A phenylalanine sits on a loop of the target, next to a proline, offering a binder an aromatic ring to pack against. The target is the large ribosomal subunit protein mL53 from Gigaspora, or possibly one domain of it.

Target sequence: MLKYINQVDIKFAPFSKASKSSRLFLNRIMTDKARLANPNAIINTVILSDVKKDPRINITYSDGKKIHIRAGDKTIEHVLTIVNKHLRKLQDDEDFAT

Starting binder, a 70-residue minibinder: SKEKELEKIFDEVYEISLKFLKKTGDKKLEKRFLRNFPSVKNKIMKYLLSQNGIPFTKEGVLVLMVDQFQ

This is the structural model for those sequences.
């Protein structure tokens, strides 16, 4: 999953119901498989002190594109769909160039 | 050692978790956390020690801990 991702910044409050998709996303990118895809990817996690603050995910892709996801009202599937949209474009661009 | 580093991380994770649980006011979840923390810690520690090359940070361990109680 991290192949075309330079940096991920995740902010959430633990034990907040709204943080579930952010926690699941972090679990996905902290696997051995994800790290093998890009060992140089930077993953920054910040624990928010206020359980009412909206969890958020910021992604910087290898081409410099940045997205900001307000994750509090989104499922893990929705978050993955947003993240994967640009990954598919970058994969297609690489495939076309070879 | 990894075990020694993990023990320090779990001490921090315990304090952070309890702080947030008291802020939420969910006394049932807080009681469950206090009761089950030692067994959940041992489960997660066993998992993390069996993994090769996975960096374990305070934040990563906290996520694994929270998932056991959510």
């Amino acid at each position: 999953m991290l192949k075309y991702i330079n940096q991920v910044d995740i902010k959430f409050a633990p034990f907040s119901k709204a943080s579930k998709s952010s926690r699941l996303f972090l679990n996905r990118i902290m696997t051995d498989k994800a790290r093998l895809a890009n060992p140089n990817a930077i993953i920054n996690t910040v624990i928010l002190s206020d359980v009412k603050k909206d969890p958020r995910i910021n992604i910087t892709y290898s081409d410099g594109k940045k997205i900001h996801i307000r994750a509090g009202d989104k499922t893990i599937e929705h978050v993955l769909t947003i993240v994967n949209k640009h990954l598919r474009k970058l994969q297609d661009d690489e495939d076309f160039a070879t | 050692s990894k075990e020694k580093e993990l023990e320090k991380i779990f001490d921090e994770v315990y304090e952070i978790s309890l702080k947030f649980l008291k802020k939420t006011g969910d006394k049932k979840l807080e009681k469950r956390f206090l009761r089950n923390f030692p067994s959940v810690k041992n489960k997660i520690m066993k998992y993390l020690l069996s993994q090769n090359g996975i960096p374990f940070t305070k934040e990563g361990v906290l996520v694994l801990m929270v998932d056991q109680f959510q």

That ring is the target's Phe15. The binder's first and third helices meet it and the nearby Pro14, Arg23 and Ile47 of the target, while a binder loop reaches the target's Asp32. Every structure and outcome here is a computer prediction, untested by experiment. Each trial edits the current lead, initially the starting binder, and is compared with it. Only gains are carried forward.

Problem: In trial 1, what does Leu62Val do in the binder's third helix?

Solution: It is computed to be unfavorable. Leucine packs against the target's Pro14 and Ile47, whereas the valine variant cannot be placed reliably. The shorter side chain may fail to reach this nonpolar patch.

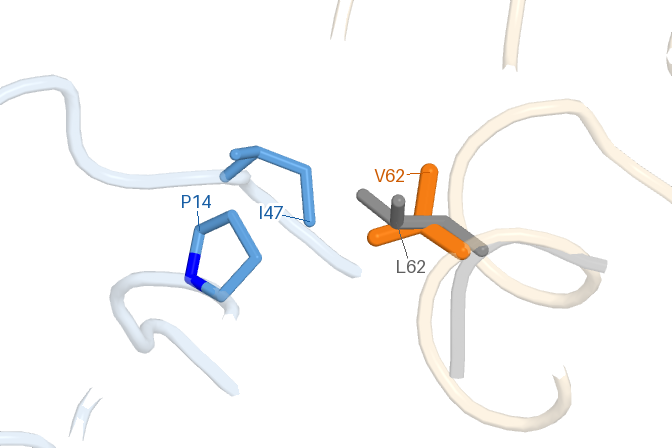
Leu62Val beside the target's Pro14 and Ile47, with the old side chain gray, the new one orange and target residues blue. These views use one predicted model apiece and draw its polar contacts as dashes; the discussion ignores those that don't recur across predictions.

Problem: Trial 2 combines Leu21Arg in the first helix with Ile54Lys in the loop. How does the pair fare?

Solution: The result is a predicted loss. Leu21 rests on the target's Phe15 and Ile54 on its Asp32; with both replaced, the binding arrangement becomes uncertain. Trading nonpolar packing for charge may be costly, but neither edit can be singled out.

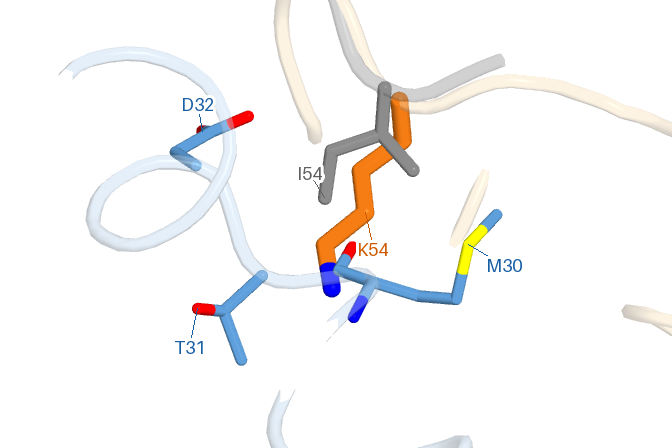
Ile54Lys, laid onto the earlier design's pose, near the target's Met30, Thr31 and Asp32.

Problem: What follows from Val63His, in the third helix, in trial 3?

Solution: A predicted loss follows. Valine nestles against the target's Phe12, Arg23 and Leu26, and histidine yields no dependable pose. Its polar ring is probably too bulky here.

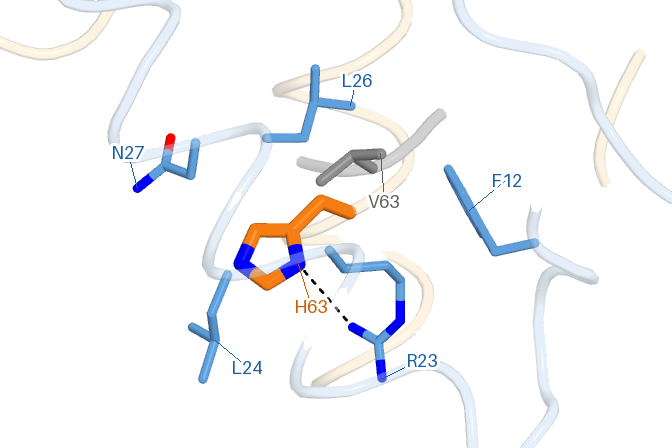
Val63His among the target's Phe12, Arg23 and Leu26.

Problem: Trial 4 removes a charge from the third helix with Glu59Asn. What happens?

Solution: The prediction is essentially unchanged, so Glu59 stays. Asparagine keeps glutamate's packing on the target's Thr45 and Ile47 and adds a hydrogen bond to the Thr45 backbone. The negative charge appears dispensable.

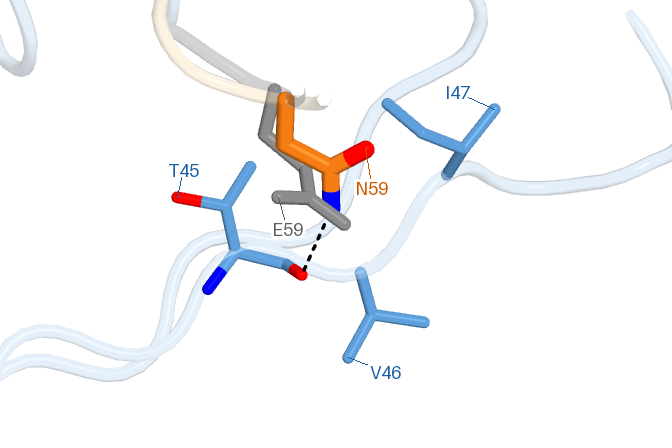
Glu59Asn beside the target's Thr45 and Ile47.

Problem: How do Glu59Ser and Val66Ala fare together in trial 5?

Solution: They are computed to be unfavorable. Glu59 lies on the target's Thr45 and Ile47, and Val66 on its Pro14, Phe15 and Arg23, but the variant has no trustworthy placement. Shrinking both third-helix residues may remove too much packing, though their shares are unknown.

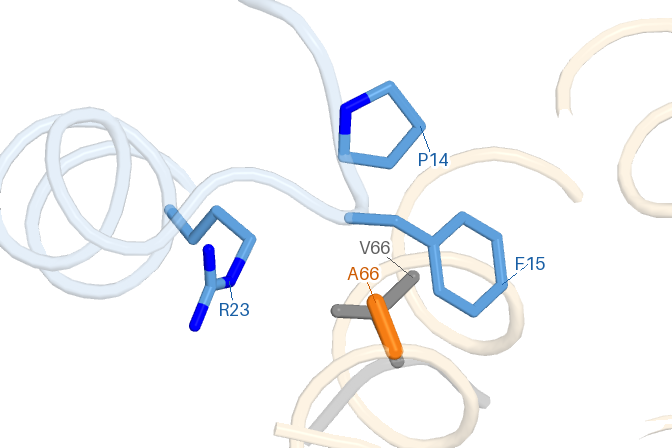
Val66Ala facing the target's Pro14, Phe15 and Arg23.

Problem: Trial 6 pairs Phe20Met, in the first helix, with Glu59Leu. What is the effect?

Solution: There is no clear predicted change, and neither is kept. Methionine retains the target's Pro14 and Ile47 and reaches Phe15, but gives up Leu48, Ser49 and Val51. Leucine adds the target's Leu26 to Thr45 and Ile47. The binder's Val63 leaves the target's Phe12, and its Asp67 loses a hydrogen bond to the target's Asn27. These shifts may cancel.

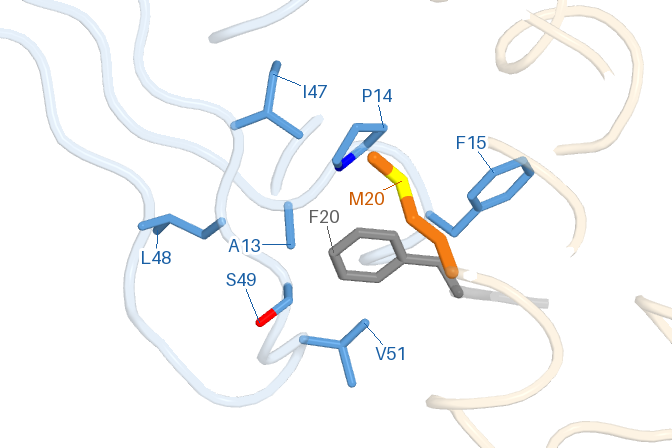
Phe20Met near the target's Pro14, Phe15, Ile47 and Val51.

Problem: What do Asn52Lys, in the loop, and Val63Ala do in trial 7?

Solution: They bring a large predicted gain and enter the current lead. Alanine keeps only Arg23 of valine's target partners. Asn52 hardly reaches the target's Asp32, but now the binder's Lys52 and Gly53 backbones hydrogen-bond to it and Gln51 packs against it. The binder's Ile54 gains the target's Met30. A smaller residue 63 may let the loop settle closer, although neither edit is tested alone.

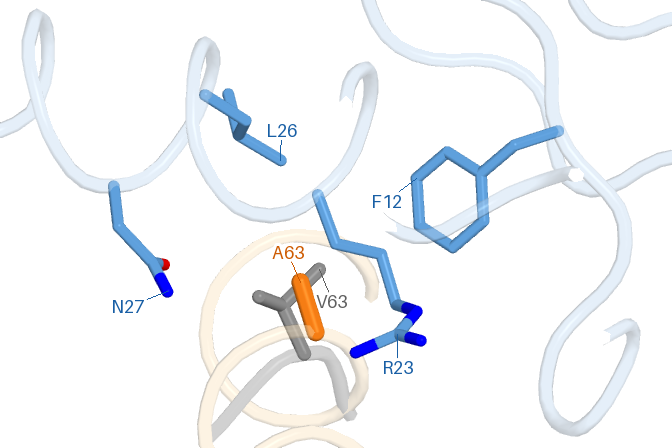
Val63Ala beside the target's Phe12, Arg23 and Leu26.

Problem: Trial 8 places Ser17Tyr in the first helix. How does it fare?

Solution: The predicted loss is large. Serine sits against the target's Phe15, while tyrosine leaves the pose unresolved. Aromatic rings can stack, but there is probably no room for another here.

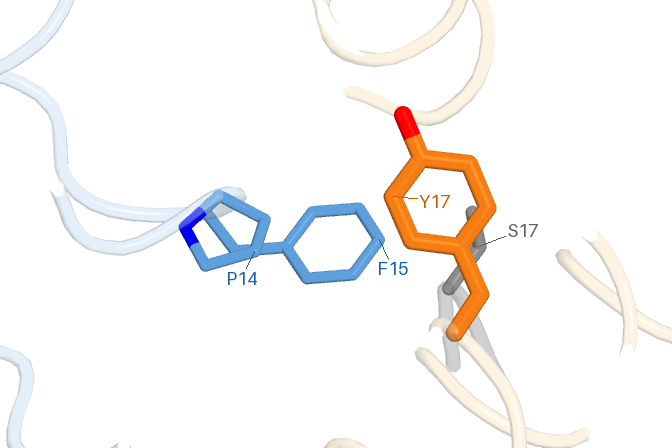
Ser17Tyr next to the target's Pro14 and Phe15.

Problem: What does Phe20Met do on its own in trial 9?

Solution: On this lead it is computed to be unfavorable. Methionine again trades the target's Ser49 and Val51 for Phe15. Hydrogen bonds from the binder's Gly53 and Gln70 to the target's Asp32 and Arg23, respectively, also disappear. A broad, rigid ring seems to seat the binder better than a flexible chain.

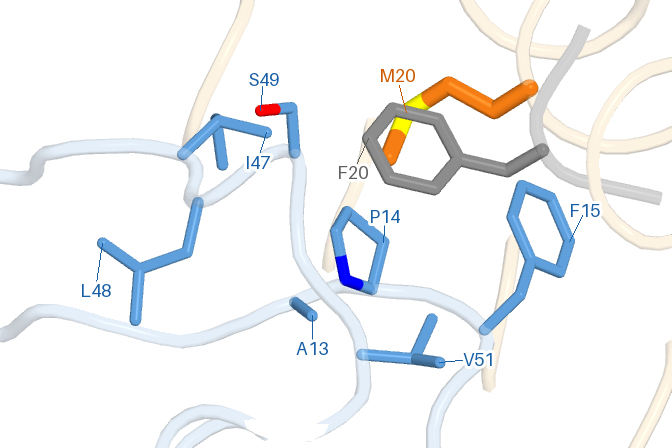
Phe20Met near the target's Phe15, Ser49 and Val51.

Problem: Trial 10 turns to the second helix with Tyr47Glu. What results?

Solution: It gives a predicted loss. Tyrosine only grazes the target's Met30 and Thr31, and glutamate makes no lasting contact. The binder's Phe33 gains the target's Phe15, but its Gln51 and Ile54 come away from the target's Asp32 and Met30. The tyrosine may support the binder's loop.

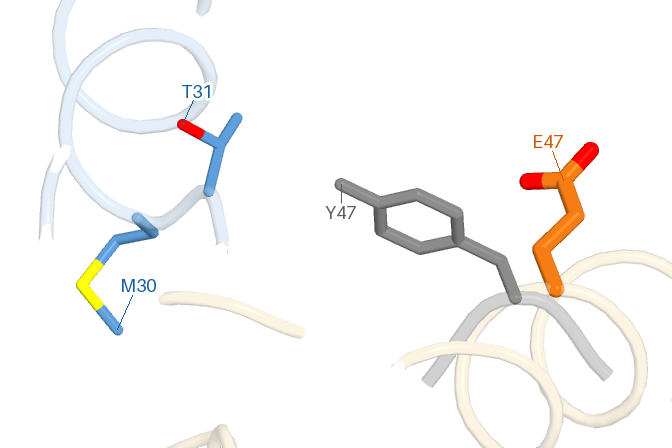
Tyr47Glu near the target's Met30 and Thr31.

Problem: How does Ser17Glu fare in trial 11?

Solution: It is computed to be strongly unfavorable. Serine's contact with the target's Phe15 gives way to an uncertain pose. Glutamate is longer and charged, and either property could suit this spot poorly.

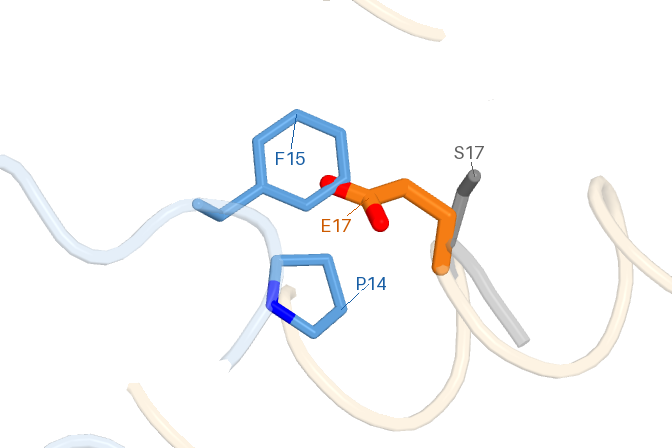
Ser17Glu, laid onto the earlier design's pose, by the target's Pro14 and Phe15.

Problem: Trial 12 makes Lys23Gln in the binder's first helix. What changes?

Solution: The edit is computed to be favorable and joins the current lead. Lysine by now only brushes the target's Ser49. Glutamine packs on the target's Asp50 and Val51 and hydrogen-bonds to the Val51 backbone, while the binder's Phe20 gains the target's Ala13 and Asp50. An amide, able to both donate and accept hydrogen bonds, seems well matched to this loop.

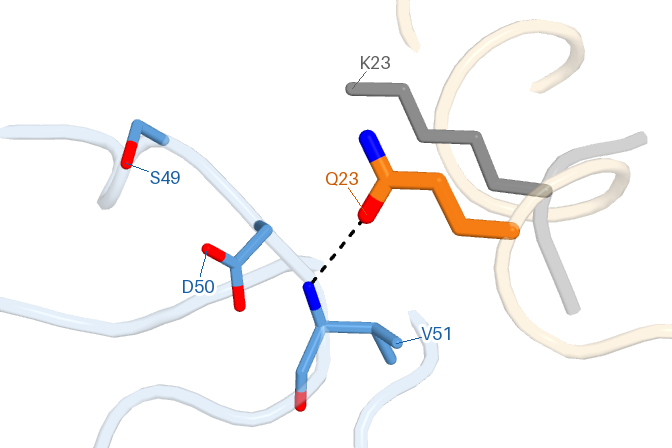
Lys23Gln beside the target's Ser49, Asp50 and Val51.

Problem: What does Val66Phe do in trial 13?

Solution: A large predicted loss results. Phenylalanine keeps the target's Phe15 and Arg23 but loses Pro14. The binder's Gln70 also loses its hydrogen bonds to the target's Phe15 backbone and Arg23, along with its Phe15 packing. The ring probably pushes the binder's end away.

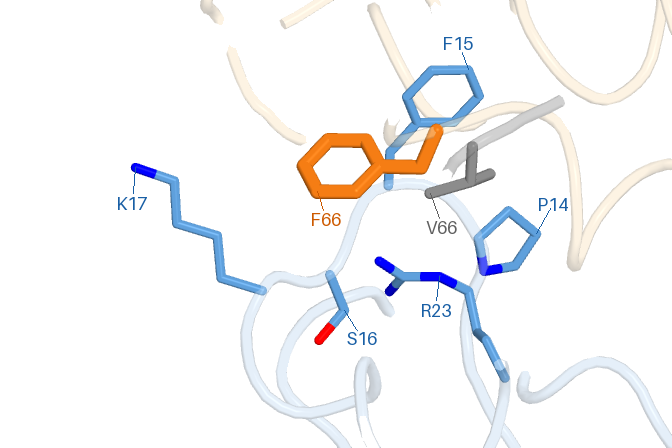
Val66Phe against the target's Pro14, Phe15 and Arg23.

Problem: Trial 14 combines Phe20His with Asp67Glu in the third helix. How do they fare?

Solution: Together they are computed to be strongly unfavorable. Histidine hydrogen-bonds to the target's Leu48 backbone but gives up Ala13, Ile47 and Asp50. Glutamate preserves the salt bridge to the target's Arg23 and adds packing on Leu24, while the binder's Gln70 leaves the target's Phe15. Lost packing may outweigh the additions, but the edits cannot be separated.

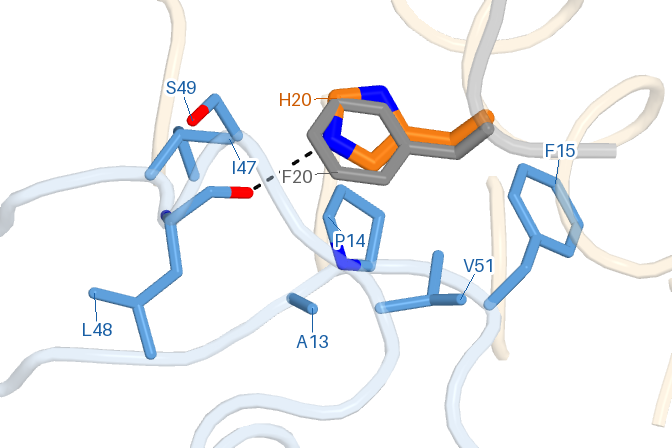
Phe20His near the target's Pro14, Ile47 and Leu48.

Problem: In trial 15, what comes of shortening an amide side chain with Gln23Asn?

Solution: The predicted loss is large. Asparagine holds none of glutamine's contacts with the target's Asp50 and Val51, and the binder's Phe20 slips off the target's Ala13, Ile47 and Asp50. The chemistry is the same, so reach is the likely difference.

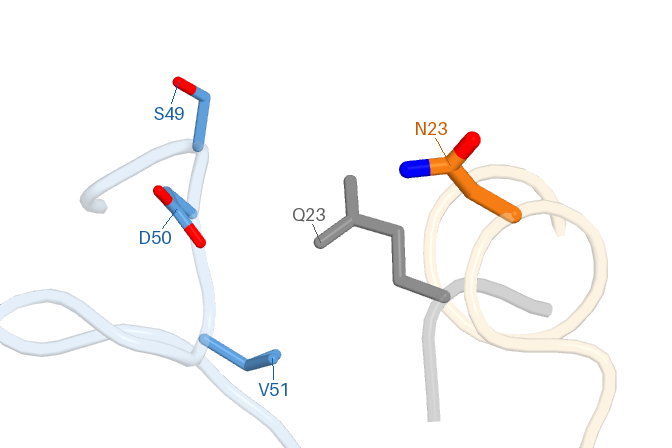
Gln23Asn near the target's Asp50 and Val51.

Problem: What is the effect of Ala63Ile in trial 16?

Solution: It is computed to be strongly unfavorable. Isoleucine adds the target's Phe12 and Leu26 to alanine's contact with Arg23. However, the binder's Lys52 loses its backbone hydrogen bond to the target's Asp32, and Ile54 leaves the target's Met30 and Thr31. Bulk here seems to buy local packing at the loop's expense.

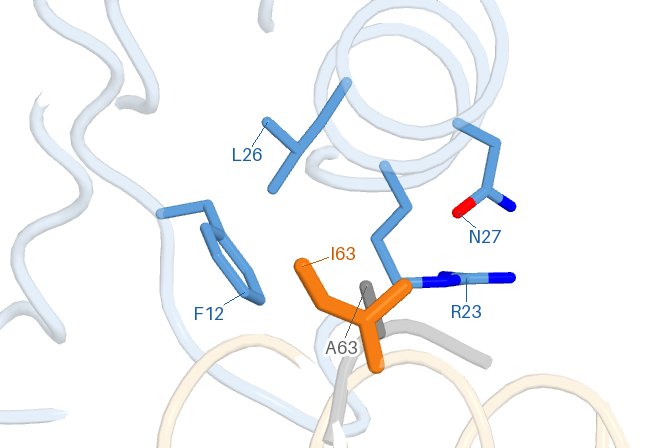
Ala63Ile among the target's Phe12, Arg23 and Leu26.

Problem: How does Ser17Val fare in trial 17?

Solution: It brings a large predicted loss. Valine still touches the target's Phe15, but the binder's Phe20 loses the target's Ala13 and Asp50, and Gln23 also leaves Asp50. As with tyrosine and glutamate, extra bulk is a plausible cause.

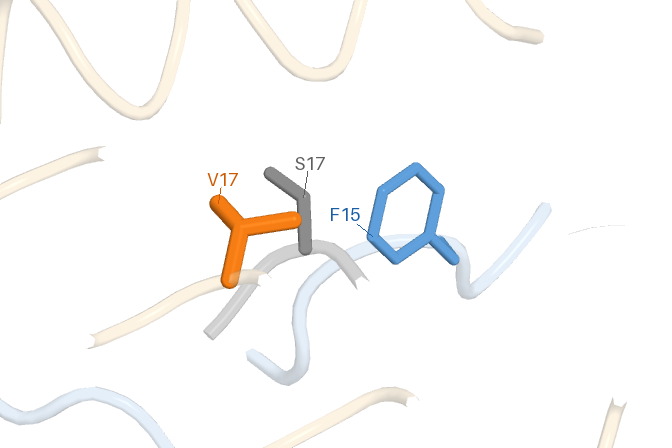
Ser17Val against the target's Phe15.

Problem: Trial 18 adds a side chain to the third helix with Gly60His. What happens?

Solution: The predicted gain is large, and the variant becomes the current lead. Glycine scarcely meets the target's Leu26 and Asn27, whereas histidine packs on its Met30. The binder's Phe33 gains the target's Phe15, and Gln51 hydrogen-bonds to the target's Asp32 backbone, though Gln70 loses its bond to the target's Arg23. The ring probably fills an empty space, and replacing glycine may also steady the helix.

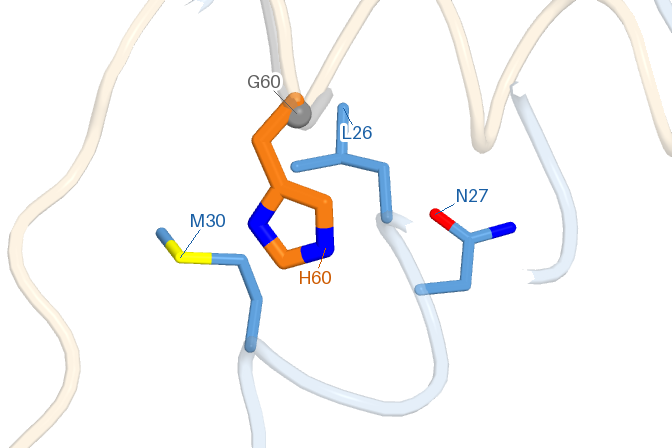
Gly60His near the target's Leu26, Asn27 and Met30.

Problem: What do Phe20Asp and Glu59Gly do together in trial 19?

Solution: The pair is computed to be unfavorable. Aspartate keeps the target's Pro14, and packs on Phe15 and hydrogen-bonds to its backbone, but abandons phenylalanine's other partners. Glycine only skims the target's Thr45 and Ile47. The binder's Thr24 and Leu29 gain the target's Phe15, while its Gln23 and Gln51 leave the target's Asp50 and Asp32. Reduced packing from either edit could be responsible.

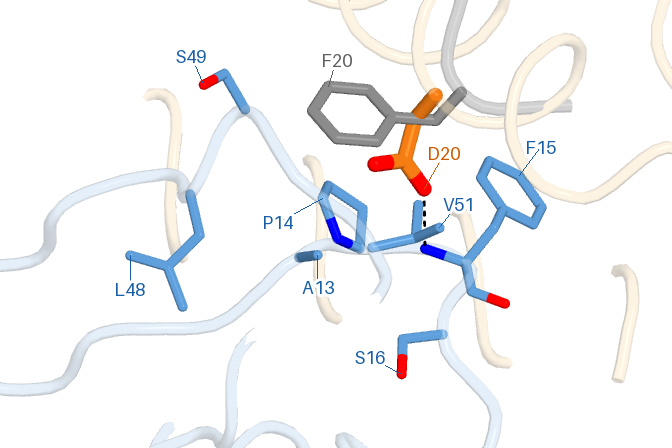
Phe20Asp near the target's Pro14, Phe15 and Val51.

The best design comes from trial 18 and carries Lys23Gln, Asn52Lys, Gly60His and Val63Ala. It shows a large predicted gain over the start, with a confidently modelled interface.

Final binder: SKEKELEKIFDEVYEISLKFLKQTGDKKLEKRFLRNFPSVKNKIMKYLLSQKGIPFTKEHVLALMVDQFQ

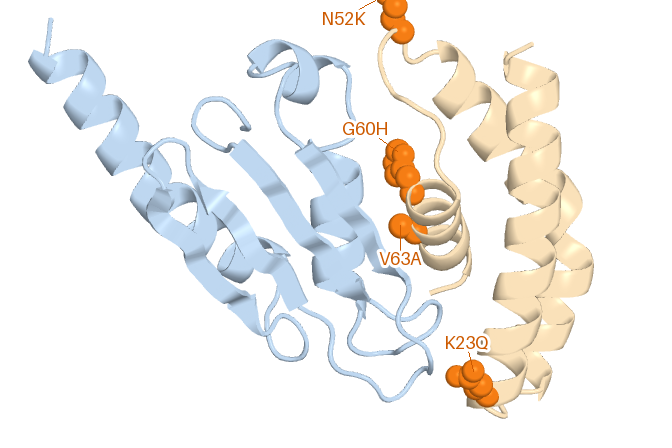
The final complex, with the target pale blue, the binder pale orange and side chains that differ from the start as orange spheres.

The predictions favor close, uncrowded packing around the target's Pro14, Phe15 and Ile47. In the binder, that means a small serine at 17, a broad phenylalanine at 20, leucine at 62 and a compact valine at 66. Leu21, Phe33 and Gln70 complete the binder's hold on the target's Phe15.

On either side, they favor glutamine at binder position 23, long enough to reach the target's Val51 backbone, and a binder loop at 51 to 54 lying close against the target's Met30, Thr31 and Asp32. Alanine at 63, histidine at 60 and tyrosine at 47 in the binder appear to support that fit, while position 59 tolerates asparagine as well as glutamate. They disfavor added bulk at binder positions 17, 63 and 66, shorter side chains than these at 23 and 62, and giving up the phenylalanine at 20.